# Minibinder design against a Lachnospiraceae Se/S carrier-like protein

The site posed a problem of mixed chemistry: hydrophobic side chains on helix and strand lay among acidic and basic ones, so a binder had to cover nonpolar surface while leaving the polar groups with partners or water. The target was a putative Se/S carrier protein-like domain-containing protein from Lachnospiraceae, possibly a single domain of it.

Target sequence: MTKYYILFDNHEQAIKLRRDLQNAGIGSVIAPTPREASLCCGVCLRIDEQEYPALERYLKNNASTYRELKKINESFNAKRDSYL

Starting design, a helical minibinder of 78 residues: SNMTYREAREGLELRMRMVRSVRAMQERGEDSKRYRIKLEIVRILSDQMKDFRRRNPDAPRELREFVEYVLSEAAKVL

In silico complex, binder last:
Amino acid sequence: MTKYYILFDNHEQAIKLRRDLQNAGIGSVIAPTPREASLCCGVCLRIDEQEYPALERYLKNNASTYRELKKINESFNAKRDSYL
Amino acid sequence: SNMTYREAREGLELRMRMVRSVRAMQERGEDSKRYRIKLEIVRILSDQMKDFRRRNPDAPRELREFVEYVLSEAAKVL
């Protein structure tokens, strides 16, 4: 199971990009930042694998502010997190 | 499995910490851009947890109960 995480420097970046993605019809979920990214702010956006082609096109064509886009290939934990 | 439940519980505890952070800001009378942004995050988290509840009626009982607790606490600051 592959999930994509967008990491931010602050909460304002997270809220703005989430809103912009929603306006573009791209599903995303506010979630706690993974422990491995301790230098980032405490919230991130999680995007399901099926949304990634649209997300990639959006980020290529728009100037968006974020710190990092991270691909995480998780089996069981990604499914459990997606419920929340 | 126990690992799955423990990890889901940790995610809810992290969400609860955000709710408590907002509550503390309210209790000291803070009205800042940072506060309003955190409050909006709590609102988003609350909406997402309501969707989880609707989509997962057969989630483990302890998880369902913790979701209700977090939703109740979030409602107090929203």

A script chose the changes, and each mutant was made from and compared with the incumbent, the best design at that point. All structures were computed, and the effects on binding were estimated from them without any experimental test.

1. The call for E27R was that predicted binding stayed flat. Neither glutamate nor arginine at this position in binder helix 1 made lasting contact with the target. The binder shifted, and its Arg15 moved away from the like charge of target Arg46 without evident benefit. The starting design remained the incumbent.

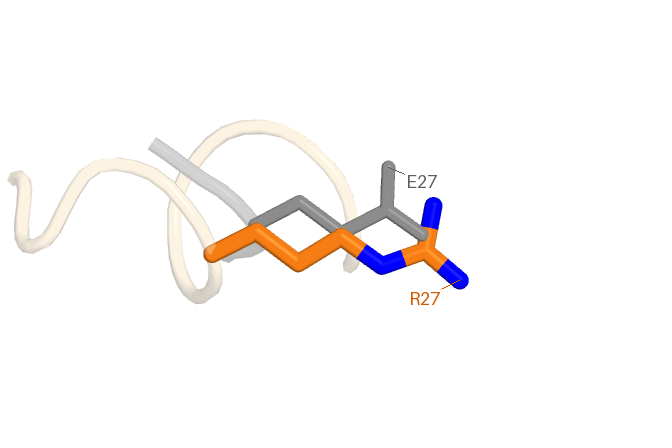
E27R, with no target residue near enough to draw; close-ups show the old side chain in gray, the new one in orange and any target residues in blue. Dashes in these pictures mark polar contacts in a single prediction; a bond that most other predictions lack is treated as absent in the text.

2. K33E/L45S/F52Y rendered the binder less potent in predicted binding and was dropped. All three changes lay in helix 2. Binder Lys33 had formed a salt bridge with target Glu12, which a glutamate could not keep. Binder Leu45 had rested against target Ile30, which the small, polar serine only grazed. Binder Phe52 had met target Tyr83 and Leu84, whereas tyrosine held neither in the shifted pose. Any of these losses could have contributed.

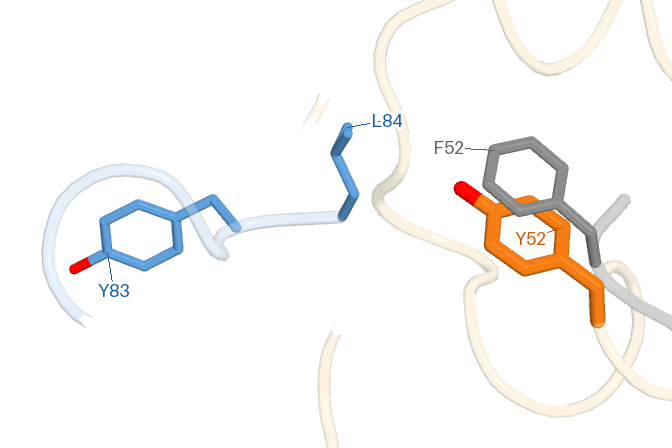
F52Y with target Tyr83 and Leu84.

3. V67M left predicted affinity as it was and was not kept. Neither side chain at this helix 3 position steadily engaged the target. The pose moved, bringing binder Tyr5 against target Leu84 and taking binder Arg15 away from target Pro32 and Arg46. Binder Arg6 paired with target Glu74 but also approached the positive target Arg80, so gains and losses may have cancelled.

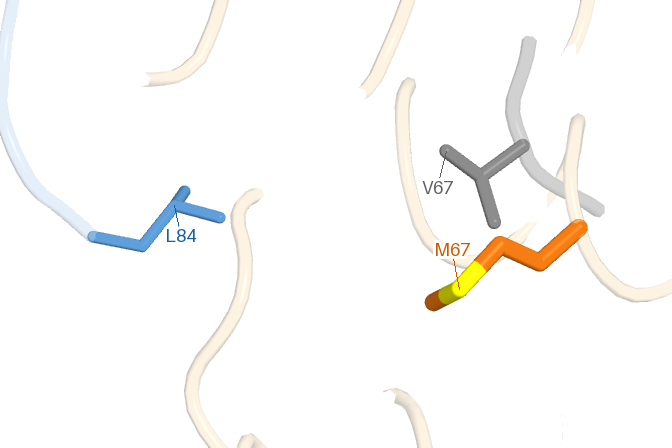
V67M with target Leu84.

4. For I41F/R55M/N56W, predicted binding was sharply down, and the incumbent stood. Binder Ile41, in helix 2, had nestled among target His11, Ile15 and Val43, while binder Arg55 in the same helix and Asn56 in the following loop had no regular partners. The mutant could not be placed reliably on the target, so its contacts were unknown. Phenylalanine may have been too bulky for the isoleucine's niche, but that change was not tested alone.

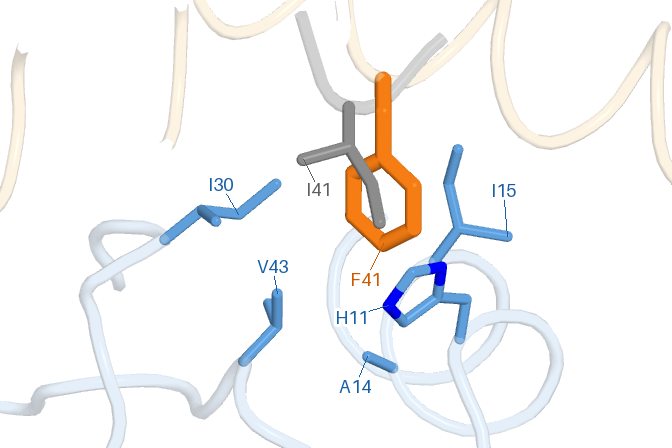
I41F with target His11, Ala14, Ile15, Ile30 and Val43.

5. R34E/F66W made the binder more potent in modelled binding, and this mutant became the incumbent. Neither position 34 in helix 2 nor position 66 in helix 3 had a stable target contact before or after. The pose shifted, and salt bridges formed from binder Arg6 to target Asp81 and from binder Glu7 to target Lys3, although Glu7 also neared the like charge of target Glu74. Binder Arg15 left target Pro32 and Arg46. The benefit appeared indirect and could not be assigned to either change.

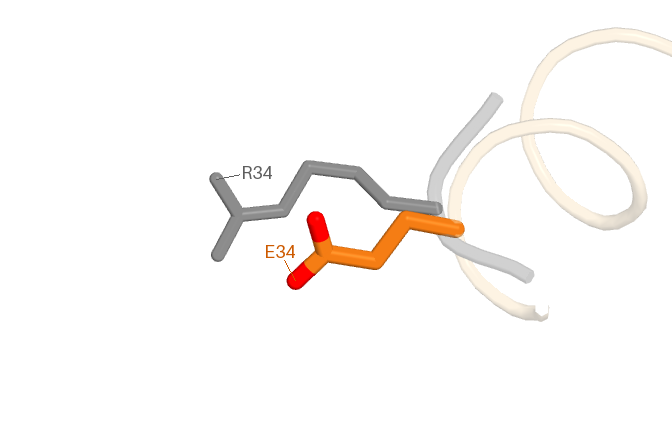
R34E, with no target residue within drawing range.

6. L45F left expected affinity unchanged and was not adopted. Leucine and phenylalanine at this helix 2 position both lay against target Ile30, suggesting room for a larger hydrophobic group. As the pose adjusted, binder Arg6 and Glu7 lost their salt bridges. In exchange, binder Glu10 paired with target Arg35, and binder Ala8 and Leu12 met target Tyr83 and Leu84, respectively.

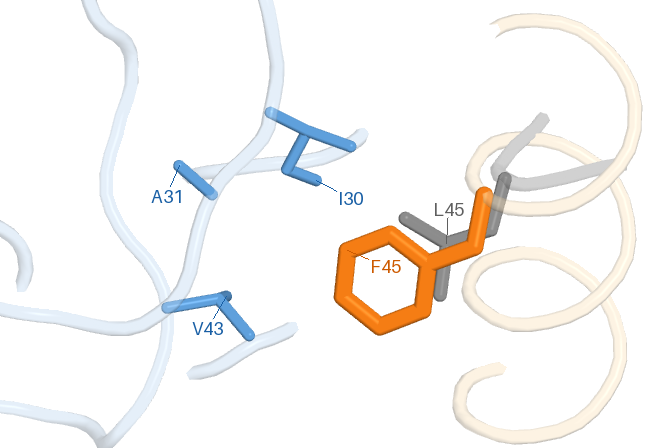
L45F with target Ile30, Ala31 and Val43.

7. The call for L14E/Q48S was a large fall in predicted binding, and the mutant was discarded. Binder Leu14, in helix 1, had covered target Ala31 and Pro32, whereas glutamate only brushed target Pro32 and Gly42. Binder Gln48, in helix 2, had lain along target Val29 and Ile30 and hydrogen-bonded to the Ile30 backbone; serine kept none of this. The pose shifted, and the salt bridges of binder Arg6 and Glu7 went too. A charge facing nonpolar surface and a side chain too short to reach the strand were both plausible causes.

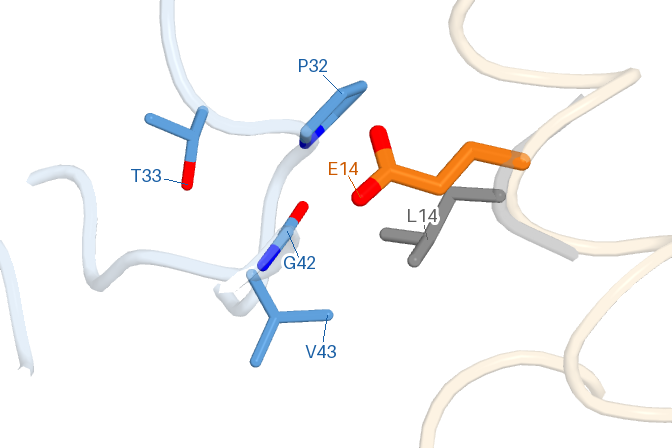
L14E with target Pro32, Thr33, Gly42 and Val43, the old binder laid onto the new pose.

8. R6W/M18H/Q48F rendered the binder far less potent in computed binding and was rejected. In helix 1, binder Arg6 had paired with target Asp81 and binder Met18 had touched target His11. In helix 2, binder Gln48 had supplied the hydrogen bond to the target Ile30 backbone. No dependable pose emerged for the mutant. Tryptophan could not have formed that salt bridge, nor phenylalanine that hydrogen bond, but each change's share in the loss was unknown.

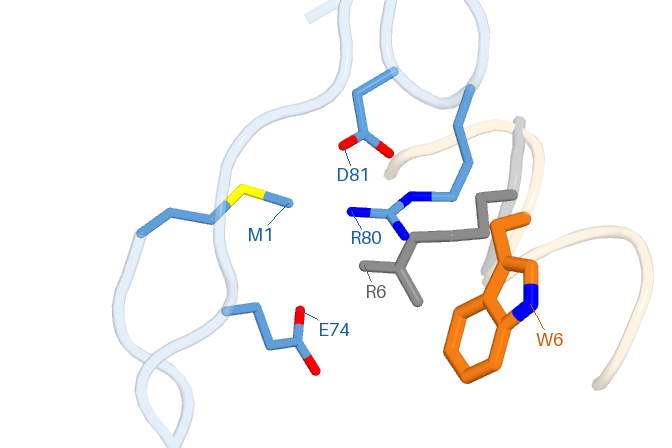
R6W with target Met1, Glu74, Arg80 and Asp81, the mutant laid onto the earlier design's pose.

9. I41E greatly weakened predicted affinity, so the isoleucine stayed. Binder Ile41 had sat against target His11 and Ile15. With glutamate, the binder took a different pose, in which the new residue formed a salt bridge with target Arg18, touched target Val29 and Ile30, and hydrogen-bonded to the Ile30 backbone. The original niche probably disfavored a carboxylate, which is costly to remove from water. Attractive-looking contacts in another pose did not make up for the loss.

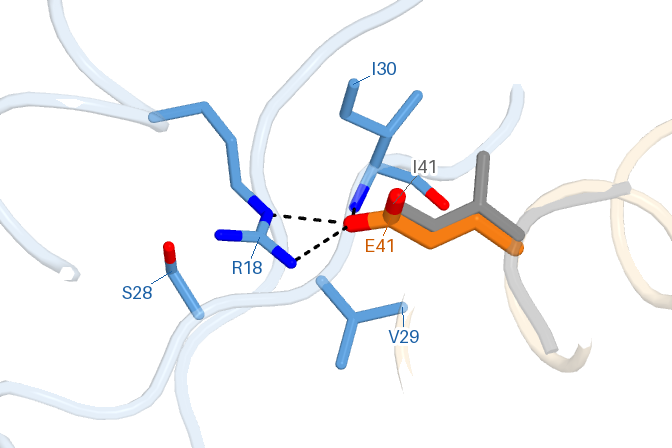
I41E with target Arg18, Ser28, Val29 and Ile30, the old binder laid onto the new pose.

10. For M3W/I44Q, modelled binding was down, and neither change was kept. Binder Met3, in the N-terminal loop, had skimmed target Val29 and Arg46, and tryptophan made similarly faint contact with target Arg80. Binder Ile44, in helix 2, had spanned target Ile15, Arg18 and Ile30, of which glutamine retained only Ile30. In the shifted pose, binder Gln48 gained a hydrogen bond to target Arg18. A polar amide may have suited the largely nonpolar surroundings of position 44 poorly, though M3W could also have mattered.

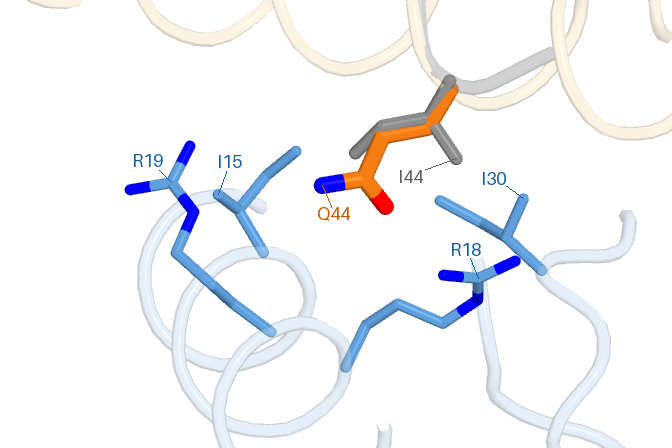
I44Q with target Ile15, Arg18, Arg19 and Ile30.

11. I44A made the binder neither more nor less potent in predicted binding, and the incumbent stood. Alanine still touched target Arg18 but no longer reached target Ile15 or Ile30. The isoleucine's bulk therefore seemed dispensable. If glutamine had harmed the previous mutant, its polarity or shape was a likelier reason than lost contact alone.

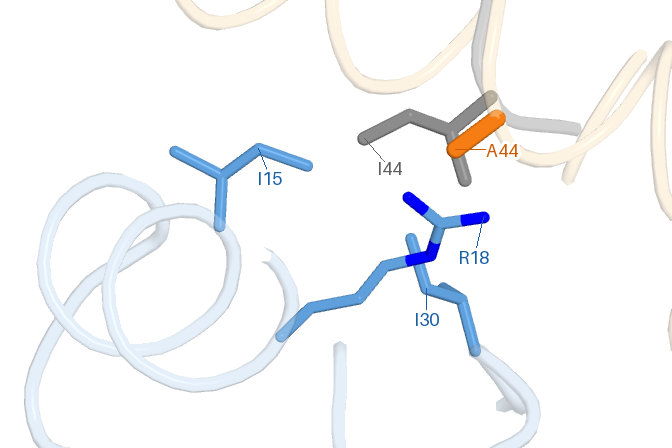
I44A with target Ile15, Arg18 and Ile30.

12. Y5R left computed affinity about where it was and was not carried forward. Neither tyrosine nor arginine, early in binder helix 1, had a consistent target partner. The salt bridge from binder Arg6 to target Asp81 disappeared, suggesting that it contributed little.

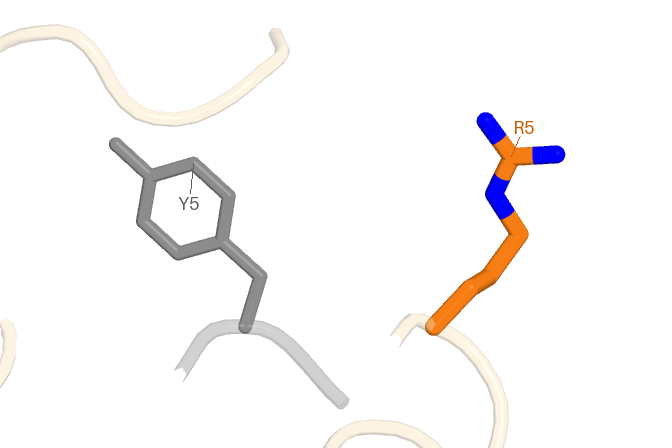
Y5R, with the old binder laid onto the new pose and no target residue close enough to show.

13. The call for Y5L was flat predicted binding, so tyrosine was retained. Unlike tyrosine, leucine settled against target Ser82. The pose shifted, binder Thr4 met target Phe76, and binder Arg6 again parted from target Asp81. These new contacts near the target's C-terminus brought no net advantage.

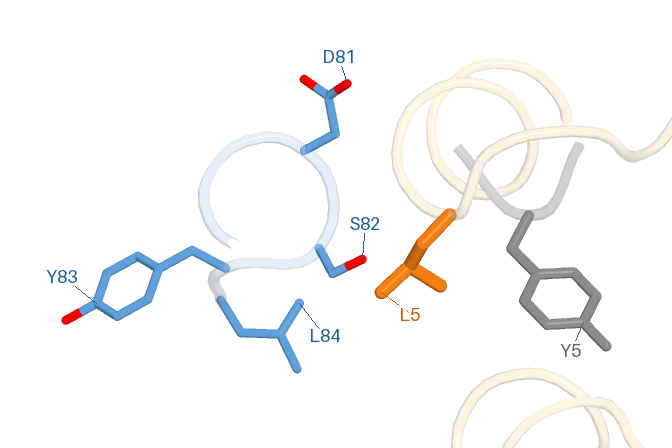
Y5L with target Asp81, Ser82, Tyr83 and Leu84.

14. E13R rendered the binder more potent in predicted binding and joined R34E/F66W in the incumbent. Position 13, in helix 1, held no persistent target contact with either charge. Nearby, binder Glu10 came to rest on target Pro32, while binder Arg6 lost its pairing with target Asp81. The charge reversal may have altered how neighbouring side chains were presented, but the contacts did not establish a mechanism.

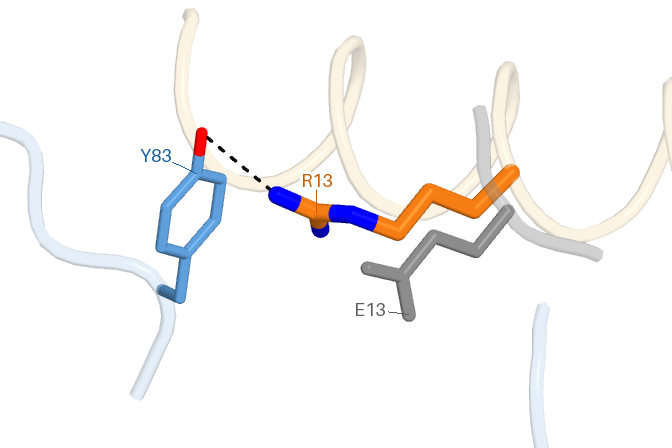
E13R with target Tyr83.

15. R6H/L45E weakened expected affinity and was dropped. In the incumbent, binder Arg6 formed a salt bridge with target Glu74 and touched target Leu84; histidine did neither. Glutamate at binder position 45 still met target Ile30, but set a charge against that hydrophobic side chain. The pose also shifted, separating binder Glu7 from target Lys3 and Arg46. Binder Arg15 gained a hydrogen bond to the target Ile30 backbone while approaching the like charge of target Arg46. Either change could have caused the decline.

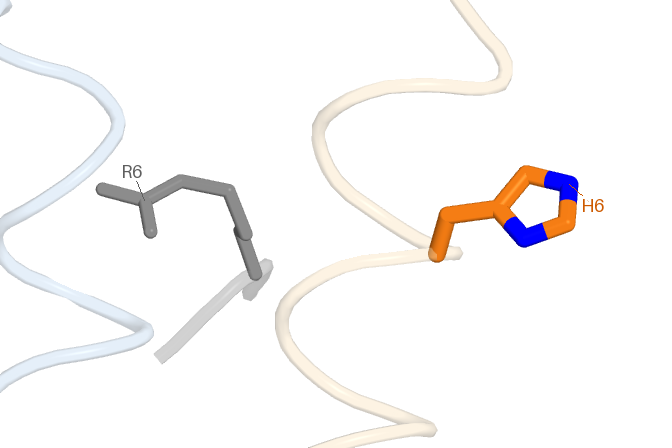
R6H, with the old binder laid onto the new pose and no target residue near enough to draw.

16. For I44V/D51E, modelled binding was flat, and neither change was adopted. Both lay in helix 2. Valine kept the contacts that binder Ile44 made with target Arg18 and Ile30 in this incumbent, consistent with the earlier tolerance of alanine. Neither acidic side chain at binder position 51 steadily engaged the target.

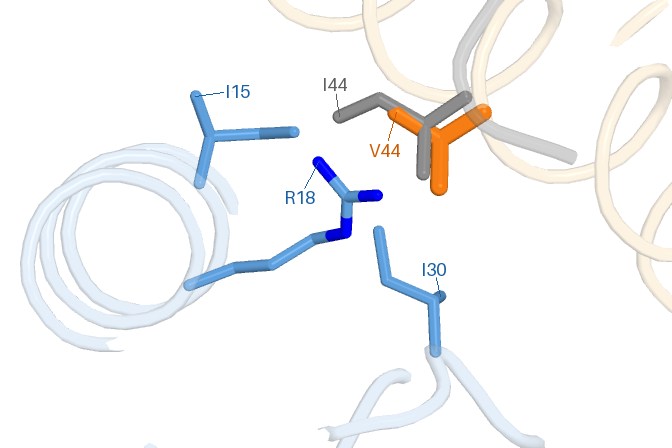
I44V with target Ile15, Arg18 and Ile30.

17. R15L/E27R/D58N made the binder more potent in computed binding, and all three changes were kept. Positions 15 and 27 in helix 1 and position 58 in a loop had no lasting target partners before or after, so contacts did not explain the gain. E27R alone had been neutral, though in the starting design. Removing binder Arg15, which had approached target Arg46 in some earlier poses, might have eased repulsion, but no mutant isolated that change.

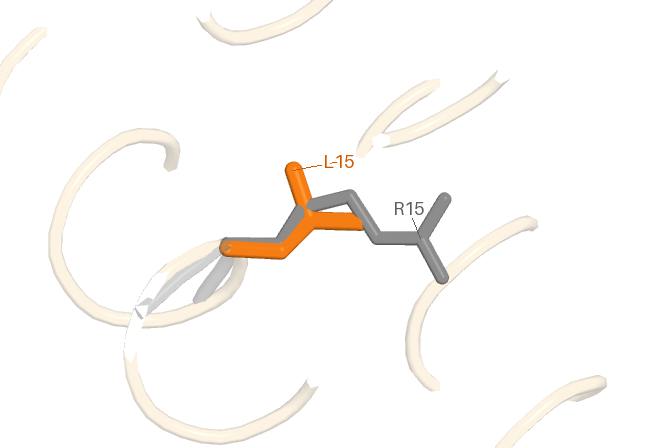
R15L, with no target residue close enough to show.

This last mutant was the best design overall. It carried E13R/R15L/E27R/R34E/D58N/F66W, had a confidently modelled interface and was predicted to bind far better than the start.

Final design: SNMTYREAREGLRLLMRMVRSVRAMQRRGEDSKEYRIKLEIVRILSDQMKDFRRRNPNAPRELREWVEYVLSEAAKVL

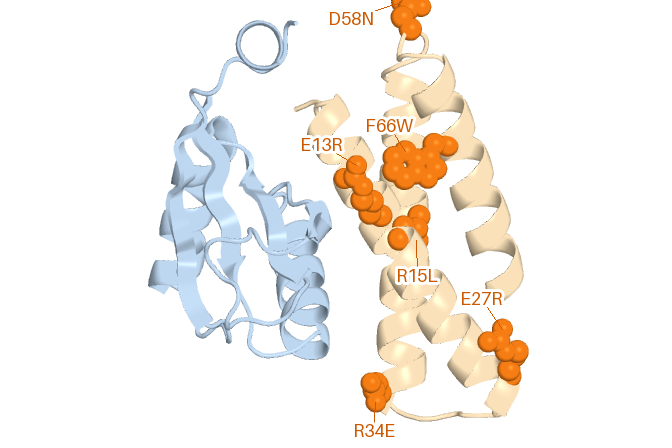
The whole final complex, with the target in pale blue, the binder in pale orange and side chains that differ from the start as orange spheres.

The predictions favored a mostly hydrophobic face on binder helix 2, with Ile37 and Ile41 against target His11 and Ile15, and binder Ile44 and Leu45 against target Ile30. Position 41 appeared to need an aliphatic side chain: glutamate alone was very costly, and phenylalanine belonged to a mutant that fared far worse. Position 44 accepted the smaller alanine and valine, and position 45 the larger phenylalanine. Polar replacements at either appeared only in poorer mutants, always alongside other changes.

The favored design also kept binder Leu14 over target Ala31, Pro32 and Val43, binder Met18 against target His11, and the long amide of binder Gln48 bonded to the target Ile30 backbone. Evidence for these came from combined changes only. Complementary charges flanked them: binder Lys33 with target Glu12, binder Arg6 with target Glu74, and binder Glu7 with target Lys3 and Arg46. Every retained change lay outside the steady contacts. Overall, the predictions favored varying such peripheral positions while preserving the nonpolar core and its backbone hydrogen bond, and avoiding acidic side chains at binder position 41 and probably at 14 and 45.